Interviewer: What is the target, and where does the binder sit?

Designer: It is the serine/threonine phosphatase Stp from Bacillales. The binder, a nanobody, sits on a mostly helical patch where hydrophobic side chains lie among charged ones.

Interviewer: Here is the target sequence: MIKTVHVSHVGCVRPVNEDSVFVSTLEHGYTLGVVADGMGGHLAGDTASRLAVDTVAEDLSSLEQDMSMESIRAALGDAILHANAVIYREASADERLHNMGTTIVAVLLRGSEGYIGHIGDSRAYKVVPGQVIRLTDDHTLVNELFKSGQITEDQLETHPRKNVLSRALGTDVDVTVELTPVTIGEGEVLLLCSDGLSNRVSRELIGQISGSLDLPLEERADRLLQLALLAGGEDNITVAMFEHQEEVVGQRIKGWDS

And the starting nanobody, numbered sequentially along its chain: QVQLQESGGGLVQAGGSLRLSCAASGSLGIIMIMGWYRQAPGKEREFVAAIDRGLYTYYADSVKGRFTISRDNAKNTVYLQMNSLKPEDTAVYYCAVVELRGTLRSYWGQGTQVTVSS

The predicted pose of the binder on its target:
């Protein structure tokens, strides 16, 4: 079964938490997680990220039993495109929301298998014993420059525009959703996060904490939050975690035996 | 309002050892996590080590096995024992603390210079 946890915190510097998160187990063995990092000024980013999360959650609230992986991919992609249209329309209709947008990283699982959809620099990681795998590439100017051969990998961290997004949800009528298959094997952890975690806590530390199977998932999430805060807490911080737990023999068998 | 007093920096030859300490004073809340970052000239500040209130420890890969972090909860003091020092460890080392006092609050020290000569 997939155990879930999420935490979200304003940090120590920002006056408002413009991240939004939704995590739920759904009927028919589906799991949905959504993390959105809002932007566009202090008044608009909160609205953009909330609209993204709410639209995706509503669209995916009533999934048919036993959808194929292709249908899961399409449903997730369509939900994110719908969120783009909703945010764009709201921004066009209200001057206070002008130029609002958000990142999004979302997962839709049937059992332990499904898809990740993302736009922006919020990330997905899979943690397996001894290894942390980043499942998403940031949609940033520097990553586009790197992929086109204009800068080297070494220059990614030092580039003066390293934090400039190349894609955001809700800022244009059209957007391309990147969709990536994922499977969470037994004892493995999927982690979705906003850049308040990933910019402050190394991939290696994320893996060390997320993979600490001797700790409850909730405590692992709290420790990741504390490490991001230790680094200064300069941004909003959001983490969602999904662990494929082995069947708990003592609890299930004991309840059966008892 | 938390004040951080760092000490123990200095000049040492490669292969040598230093012990840094950082005392957090003025706290009326709970010190949740304490740690160390470092910044070499021309580089971004990077994580070194941290220890939480339950004494769980965290290390950057570059220092694992050479550095040991510890903490005295009664004194709100964190220590970094740095062994087998390399020239690459040369940096300003900053103490960092998270305090819970109503809300979570983050603090940085002023830094202490560690210089490792060849």
């Amino acid at each position: 079964m997939i155990k879930t946890v999420h935490v979200s915190h304003v940090g120590c510097v920002r006056p408002v938490n413009e991240d939004s998160v939704f995590v739920s187990t759904l009927e028919h063995g589906y799991t949905l997680g959504v993390v959105a990092d809002g932007m566009g000024g202090h008044l608009a980013g909160d609205t953009a990220s909330r609209l993204a999360v709410d639209t995706v959650a509503e669209d995916l609230s009533s999934l048919e039993q036993d959808m194929s992986m292709e249908s899961i991919r399409a449903a997730l992609g369509d939900a994110i495109l719908h969120a783009n249209a909703v945010i764009y329309r709201e921004a066009s209709a209200d001057e206070r929301l002008h130029n609002m947008g958000t990142t999004i990283v979302a997962v839709l699982l049937r059992g332990s298998e499904g898809y990740i959809g993302h736009i922006g620099d919020s990330r997905a990681y899979k943690v397996v014993p001894g290894q942390v795998i980043r499942l998403t590439d940031d949609h940033t100017l520097v990553n586009e420059l790197f992929k086109s051969g204009q800068i080297t990998e070494d220059q990614l961290e030092t580039h003066p525009r390293k934090n400039v997004l190349s894609r955001a949800l809700g800022t244009d009528v059209d957007v391309t959703v990147e969709l990536t298959p994922v499977t969470i094997g037994e004892g493995e952890v999927l982690l979705l996060c906003s850049d308040g975690l990933s910019n402050r806590v190394s991939r290696e530390l994320i893996g060390q904490i997320s993979g600490s199977l001797d700790l409850p998932l909730e405590e692992r999430a709290d420790r990741l939050l504390q490490l991001a805060l230790l680094a200064g807490g300069e941004d909003n911080i959001t983490v969602a975690m999904f662990e494929h737990q082995e069947e708990v023999v003592g609890q299930r068998i004991k309840g059966w035996d008892s | 309002q938390v004040q951080l007093q760092e000490s123990g920096g200095g000049l040492v030859q490669a292969g040598g050892s230093l012990r840094l300490s950082c005392a957090a004073s003025g706290s009326l809340g709970i010190i949740m996590i304490m740690g160390w970052y470092r910044q070499a000239p021309g580089k971004e500040r990077e994580f070194v080590a941290a220890i939480d209130r339950g004494l769980y420890t965290y290390y950057a890969d570059s220092v694992k096995g050479r550095f040991t972090i510890s903490r005295d909860n009664a004194k709100n003091t964190v220590y970094l024992q740095m062994n087998s020092l390399k020239p690459e460890d040369t940096a300003v080392y900053y103490c960092a603390v998270v305090e819970l006092r109503g809300t979570l609050r983050s603090y940085w020290g002023q830094g202490t210079q560690v210089t490792v000569s060849s």

What kind of evidence do we have?

Designer: Every structure and outcome is computed, and nothing is measured in a lab. Each variant is built on the best design so far, the baseline, and compared with it.

Interviewer: Take G35L in the nanobody's CDR1. The glycine just grazes target L230.

Designer: The swap is predicted to be neutral, so the baseline stays. The nanobody adopts a different pose, however, with the leucine brushing target R161. The original arrangement may lack room for it.

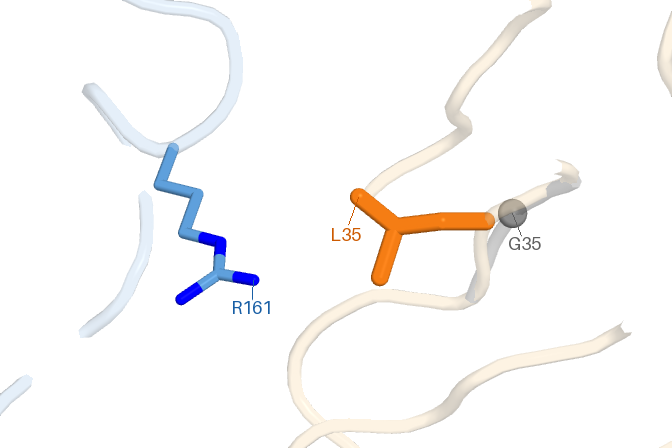
G35L with the old binder laid onto the new pose, showing the old residue in gray, the new in orange and target R161 in blue. These views use one predicted model apiece and draw its polar contacts as dashes; the text goes by what most predictions agree on, which may be fewer bonds.

Interviewer: What about A96L in CDR3? The alanine rests against target L230.

Designer: That is predicted to be strongly deleterious. No reliable pose emerges, and I suspect leucine overfills a snug space.

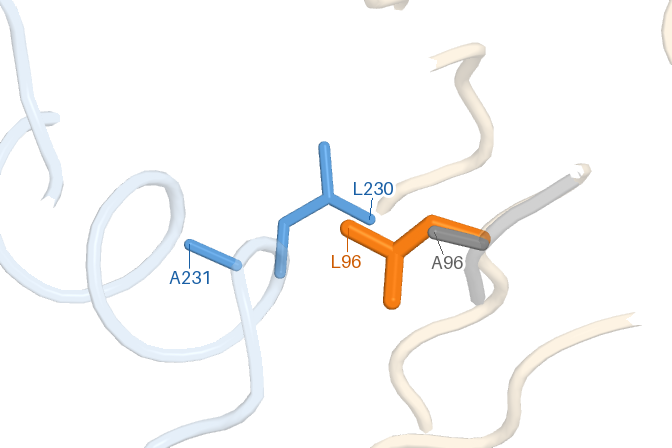
A96L laid onto the earlier pose, with target L230 and A231.

Interviewer: In CDR2, D52 forms a salt bridge with target R223. What does D52A do?

Designer: It is predicted to diminish binding. The placement becomes uncertain, plausibly because alanine offers the arginine no charged partner.

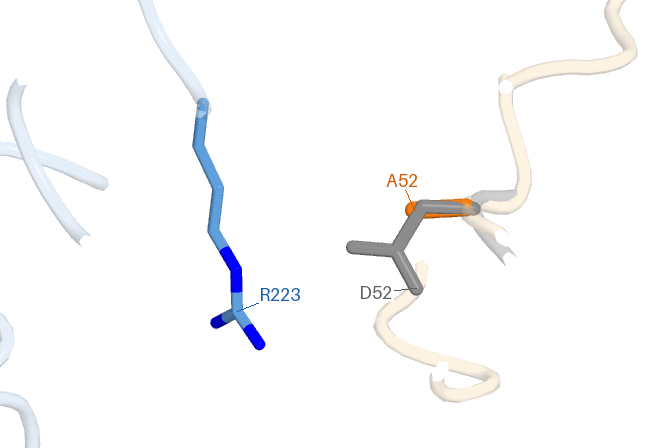
D52A laid onto the earlier pose, with target R223.

Interviewer: And E99D in CDR3, where the glutamate has no steady contact with the target?

Designer: This variant is predicted to bind far better and becomes the baseline. The aspartate has no steady contact either, but binder L104 now leans on target H9. The shorter side chain may settle the loop, though the contacts hardly explain so large a gain.

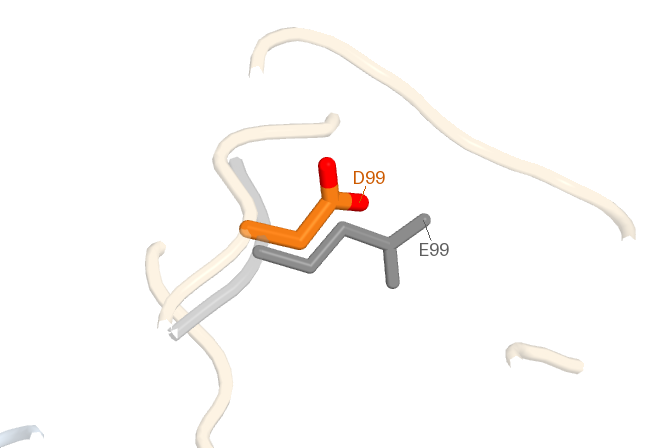
E99D, with no target residue near enough to draw.

Interviewer: Y58 in CDR2 lies against target L205, I209 and L227 and hydrogen-bonds to R223. How does Y58N fare?

Designer: It is predicted to be very harmful, and it yields no dependable pose. Asparagine can form hydrogen bonds but probably cannot cover that hydrophobic surface.

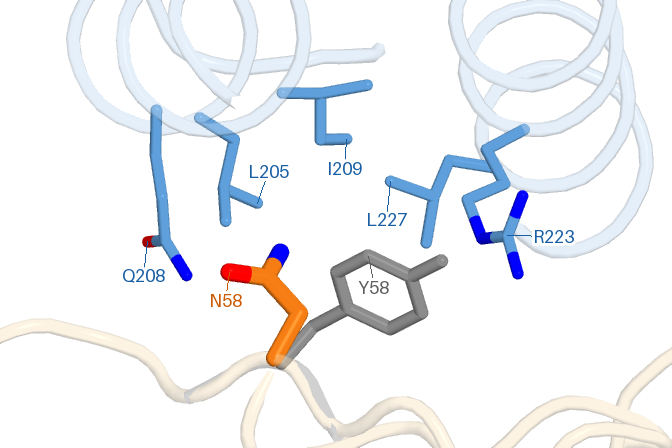
Y58N laid onto the earlier pose, with target L205, Q208, I209, R223 and L227.

Interviewer: Suppose G35N comes with Y56W. The glycine grazes target L230, and the CDR2 tyrosine rests on target L215.

Designer: Together they are predicted to diminish binding sharply. The pose is unresolved. Either larger residue might crowd the interface, and I cannot separate their effects.

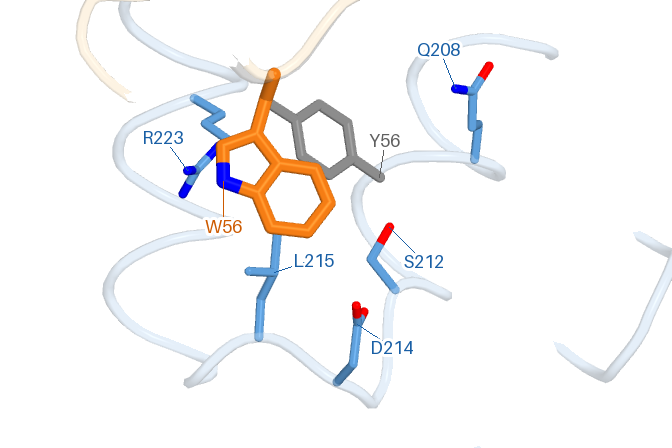
Y56W laid onto the earlier pose, with target Q208, S212, D214, L215 and R223.

Interviewer: What about Y58H, replacing the tyrosine that meets target L205, I209, L227 and R223?

Designer: It is predicted to bind much worse. The pose shifts, and the histidine lies against target P160, hydrogen-bonding to its backbone. Binder I33 leaves target L227, and binder Y37 loses its hydrogen bond to the backbone of target A231. A smaller, more polar ring seems unable to hold the original patch.

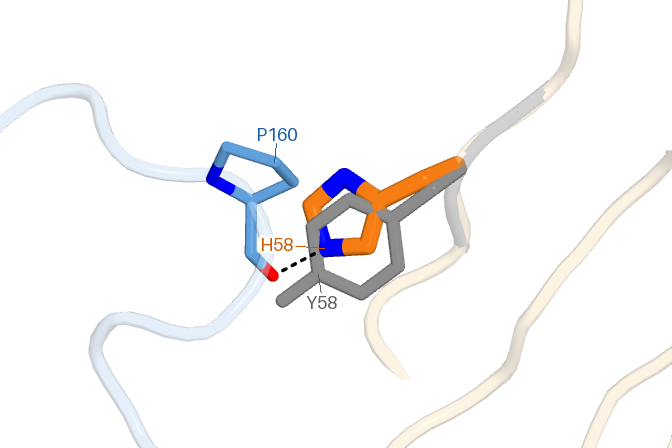
Y58H with the old binder laid onto the new pose, beside target P160.

Interviewer: Its neighbor Y59 only brushes target L205. What happens with Y59F?

Designer: The swap is predicted to be harmless, but is not carried forward. Phenylalanine makes the same glancing contact, suggesting the hydroxyl adds little.

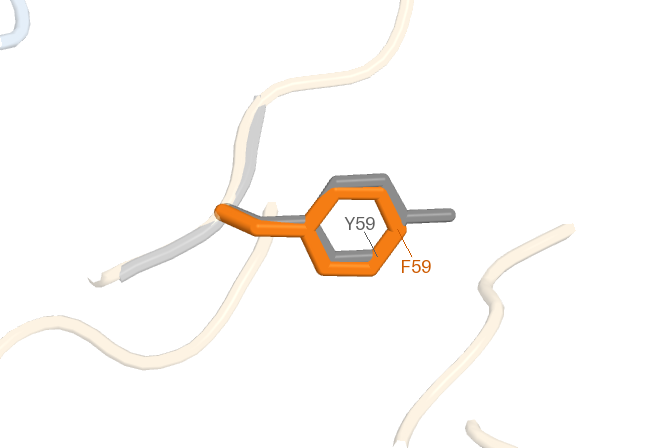
Y59F, with no target residue close enough to show.

Interviewer: Consider A50V with D52A in CDR2. A50 lightly touches target L227 and L230, while D52 pairs with target R223.

Designer: The pair is predicted to be highly deleterious. In a different pose, the valine grazes target P160 and the new alanine grazes target N163. Losing the salt bridge probably contributes. Valine may add crowding, but D52A alone comes from an earlier baseline, so valine's share is unclear.

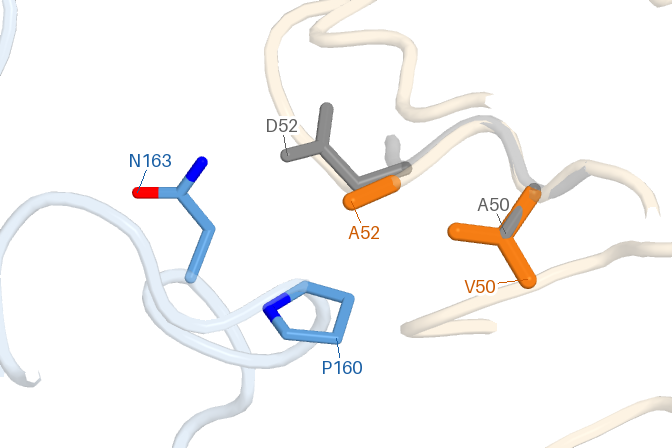
A50V and D52A with the old binder laid onto the new pose, beside target P160 and N163.

Interviewer: How about Y56M with R105N? The tyrosine rests on target L215, and the CDR3 arginine skims target C12.

Designer: They are predicted to boost binding, and both enter the baseline. Each new residue keeps its predecessor's contact. Binder D52 now also presses against target R223, and binder W108 hydrogen-bonds to the backbone of target L230. Meanwhile, binder Y58 loses its hydrogen bond to R223, and binder L104 and S106 stop packing against target H9 and G232, respectively. The interface may be settling into a better fit, but neither swap can take the credit alone.

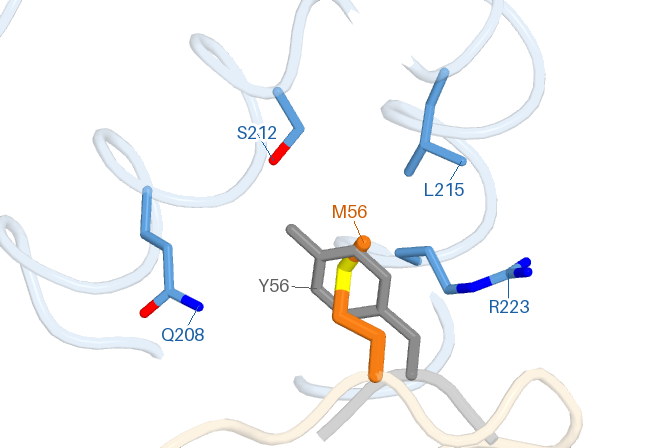
Y56M, with target Q208, S212, L215 and R223.

Interviewer: What does Y59V do, given that tyrosine's faint contact with target L205?

Designer: It is predicted to be neutral, leaving the baseline unchanged. Valine has no steady target contact, while binder S106 regains target G232. The ring at 59 appears dispensable.

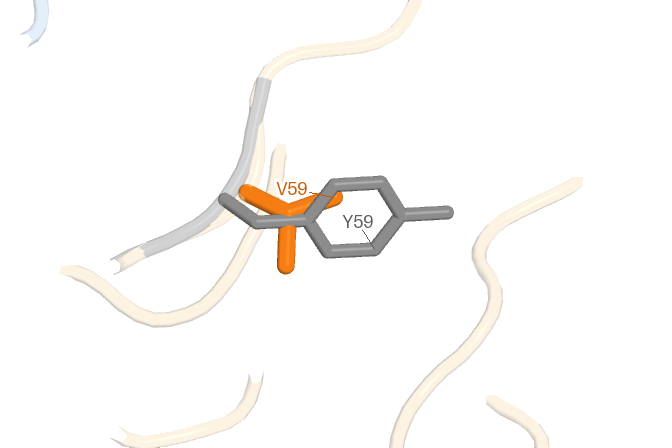
Y59V, with no target residue within drawing range.

Interviewer: In CDR1, I33 nestles against target Q226, L227 and L230. What about I33L?

Designer: The variant is predicted to bind about as well and is not kept. Leucine meets the same residues, so either shape seems to fit. Binder Y58 gains packing and a hydrogen bond with target R223, and binder V98 reaches target Q226, without evident benefit.

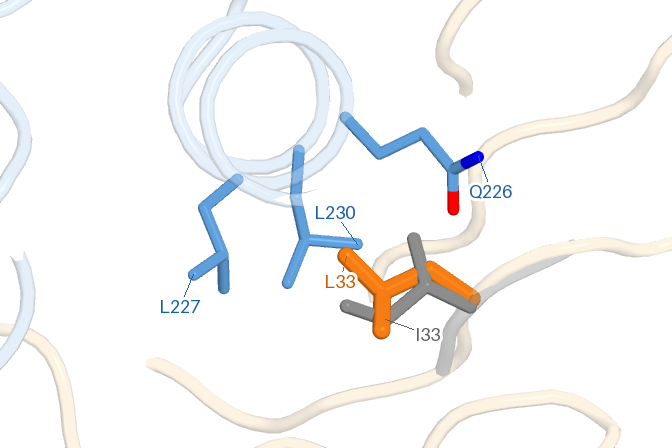
I33L, with target Q226, L227 and L230.

Interviewer: And L100K in CDR3? That leucine makes no lasting contact with the target.

Designer: It is predicted to be beneficial and joins the baseline. Lysine makes no lasting contact either, but the backbone of binder L104 gains a hydrogen bond to target H9. The effect may be indirect, through the loop's shape.

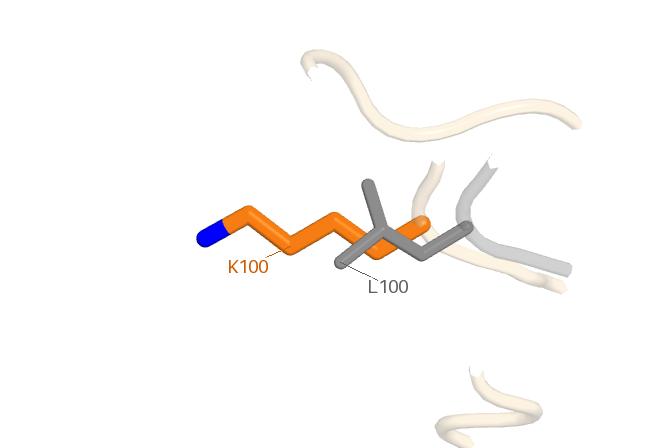
L100K, with no target residue near enough to show.

Interviewer: On this baseline, binder I33 still meets target Q226, L227 and L230. How does I33L fare here?

Designer: Again it is predicted to be neutral, and isoleucine stays. Leucine keeps those partners, and binder Y58 again gains packing and a hydrogen bond with target R223. Extra contacts need not mean better predicted binding.

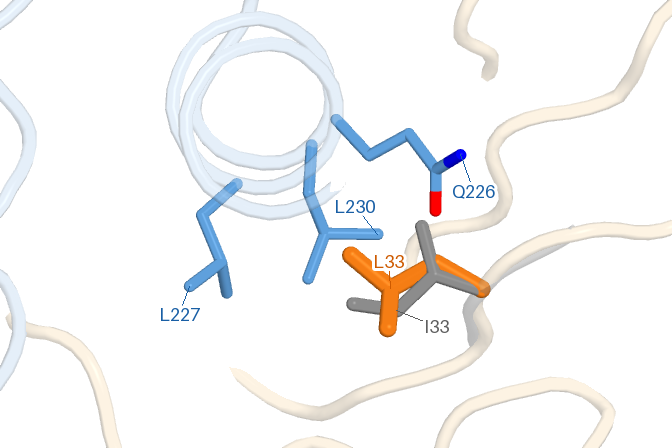
I33L, beside target Q226, L227 and L230.

Interviewer: Take G35F with L104F. The glycine grazes target L230. The CDR3 leucine lies against target L225 and L229, and its backbone hydrogen-bonds to target H9.

Designer: That combination is predicted to be severely harmful. No trustworthy pose results. Either ring could be too bulky, so the blame cannot be assigned.

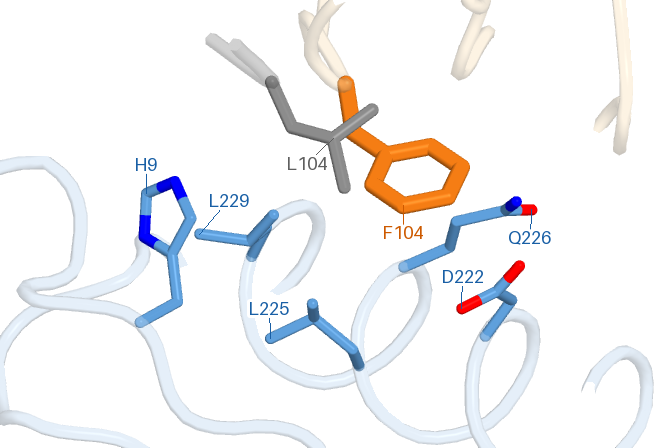
L104F laid onto the earlier pose, with target H9, D222, L225, Q226 and L229.

Interviewer: What about Y58G? The tyrosine now sits against target L205, Q208 and I209.

Designer: It is predicted to bind far worse. Glycine scarcely reaches L205 and Q208. Binder T103 and L104 lose their hydrogen bonds to target H9, as does binder W108 to the backbone of target L230. Removing the ring seems to loosen distant parts of the interface too.

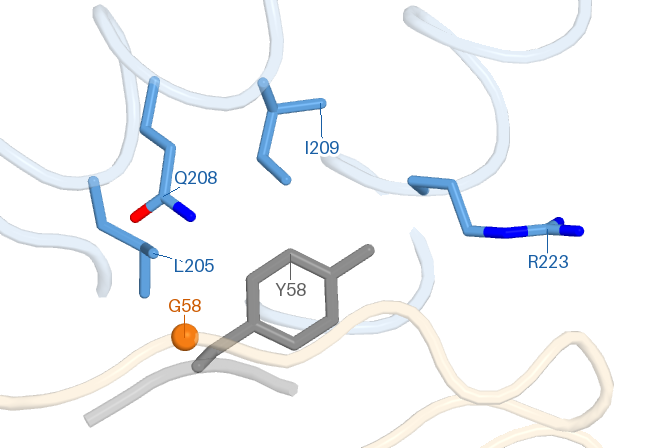
Y58G, with target L205, Q208, I209 and R223.

Interviewer: Which design comes out best overall?

Designer: The one carrying Y56M, E99D, L100K and R105N. It is predicted to bind far better than the start, with a confidently modelled interface.

Its sequence is: QVQLQESGGGLVQAGGSLRLSCAASGSLGIIMIMGWYRQAPGKEREFVAAIDRGLMTYYADSVKGRFTISRDNAKNTVYLQMNSLKPEDTAVYYCAVVDKRGTLNSYWGQGTQVTVSS

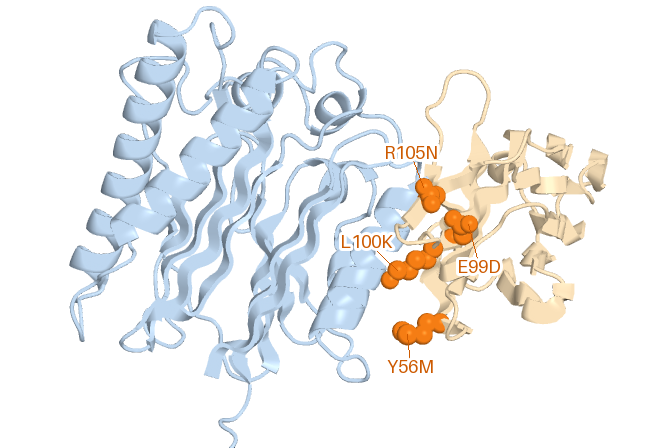
The whole final complex, with the target pale blue, the binder pale orange and the side chains that differ from the start as orange spheres.

Interviewer: So what does this target want from a binder?

Designer: The predictions favor tyrosine at binder position 58, covering target L205, Q208 and I209, and aspartate at 52, paired with target R223. They also favor hydrophobic cover for target L227 and L229 through A231, supplied by binder I33, Y37, A96, V98, L104 and W108. Binder Y37, S106 and W108 add hydrogen bonds to the target backbone there, while framework E44 and R45 form salt bridges with target K162 and E234, though no swap tests those bonds.

In CDR3, the predictions prefer aspartate at 99 and lysine at 100, even without direct contact. Methionine at 56 and asparagine at 105 are favored as a pair. Position 33 accepts leucine, and 59 accepts phenylalanine or valine.

The predictions argue against a smaller residue at 58, losing the charge at 52 or adding bulk at 96. Glycine looks safest at 35, since leucine changes the pose and the other replacements appear only in pairs predicted to bind far worse.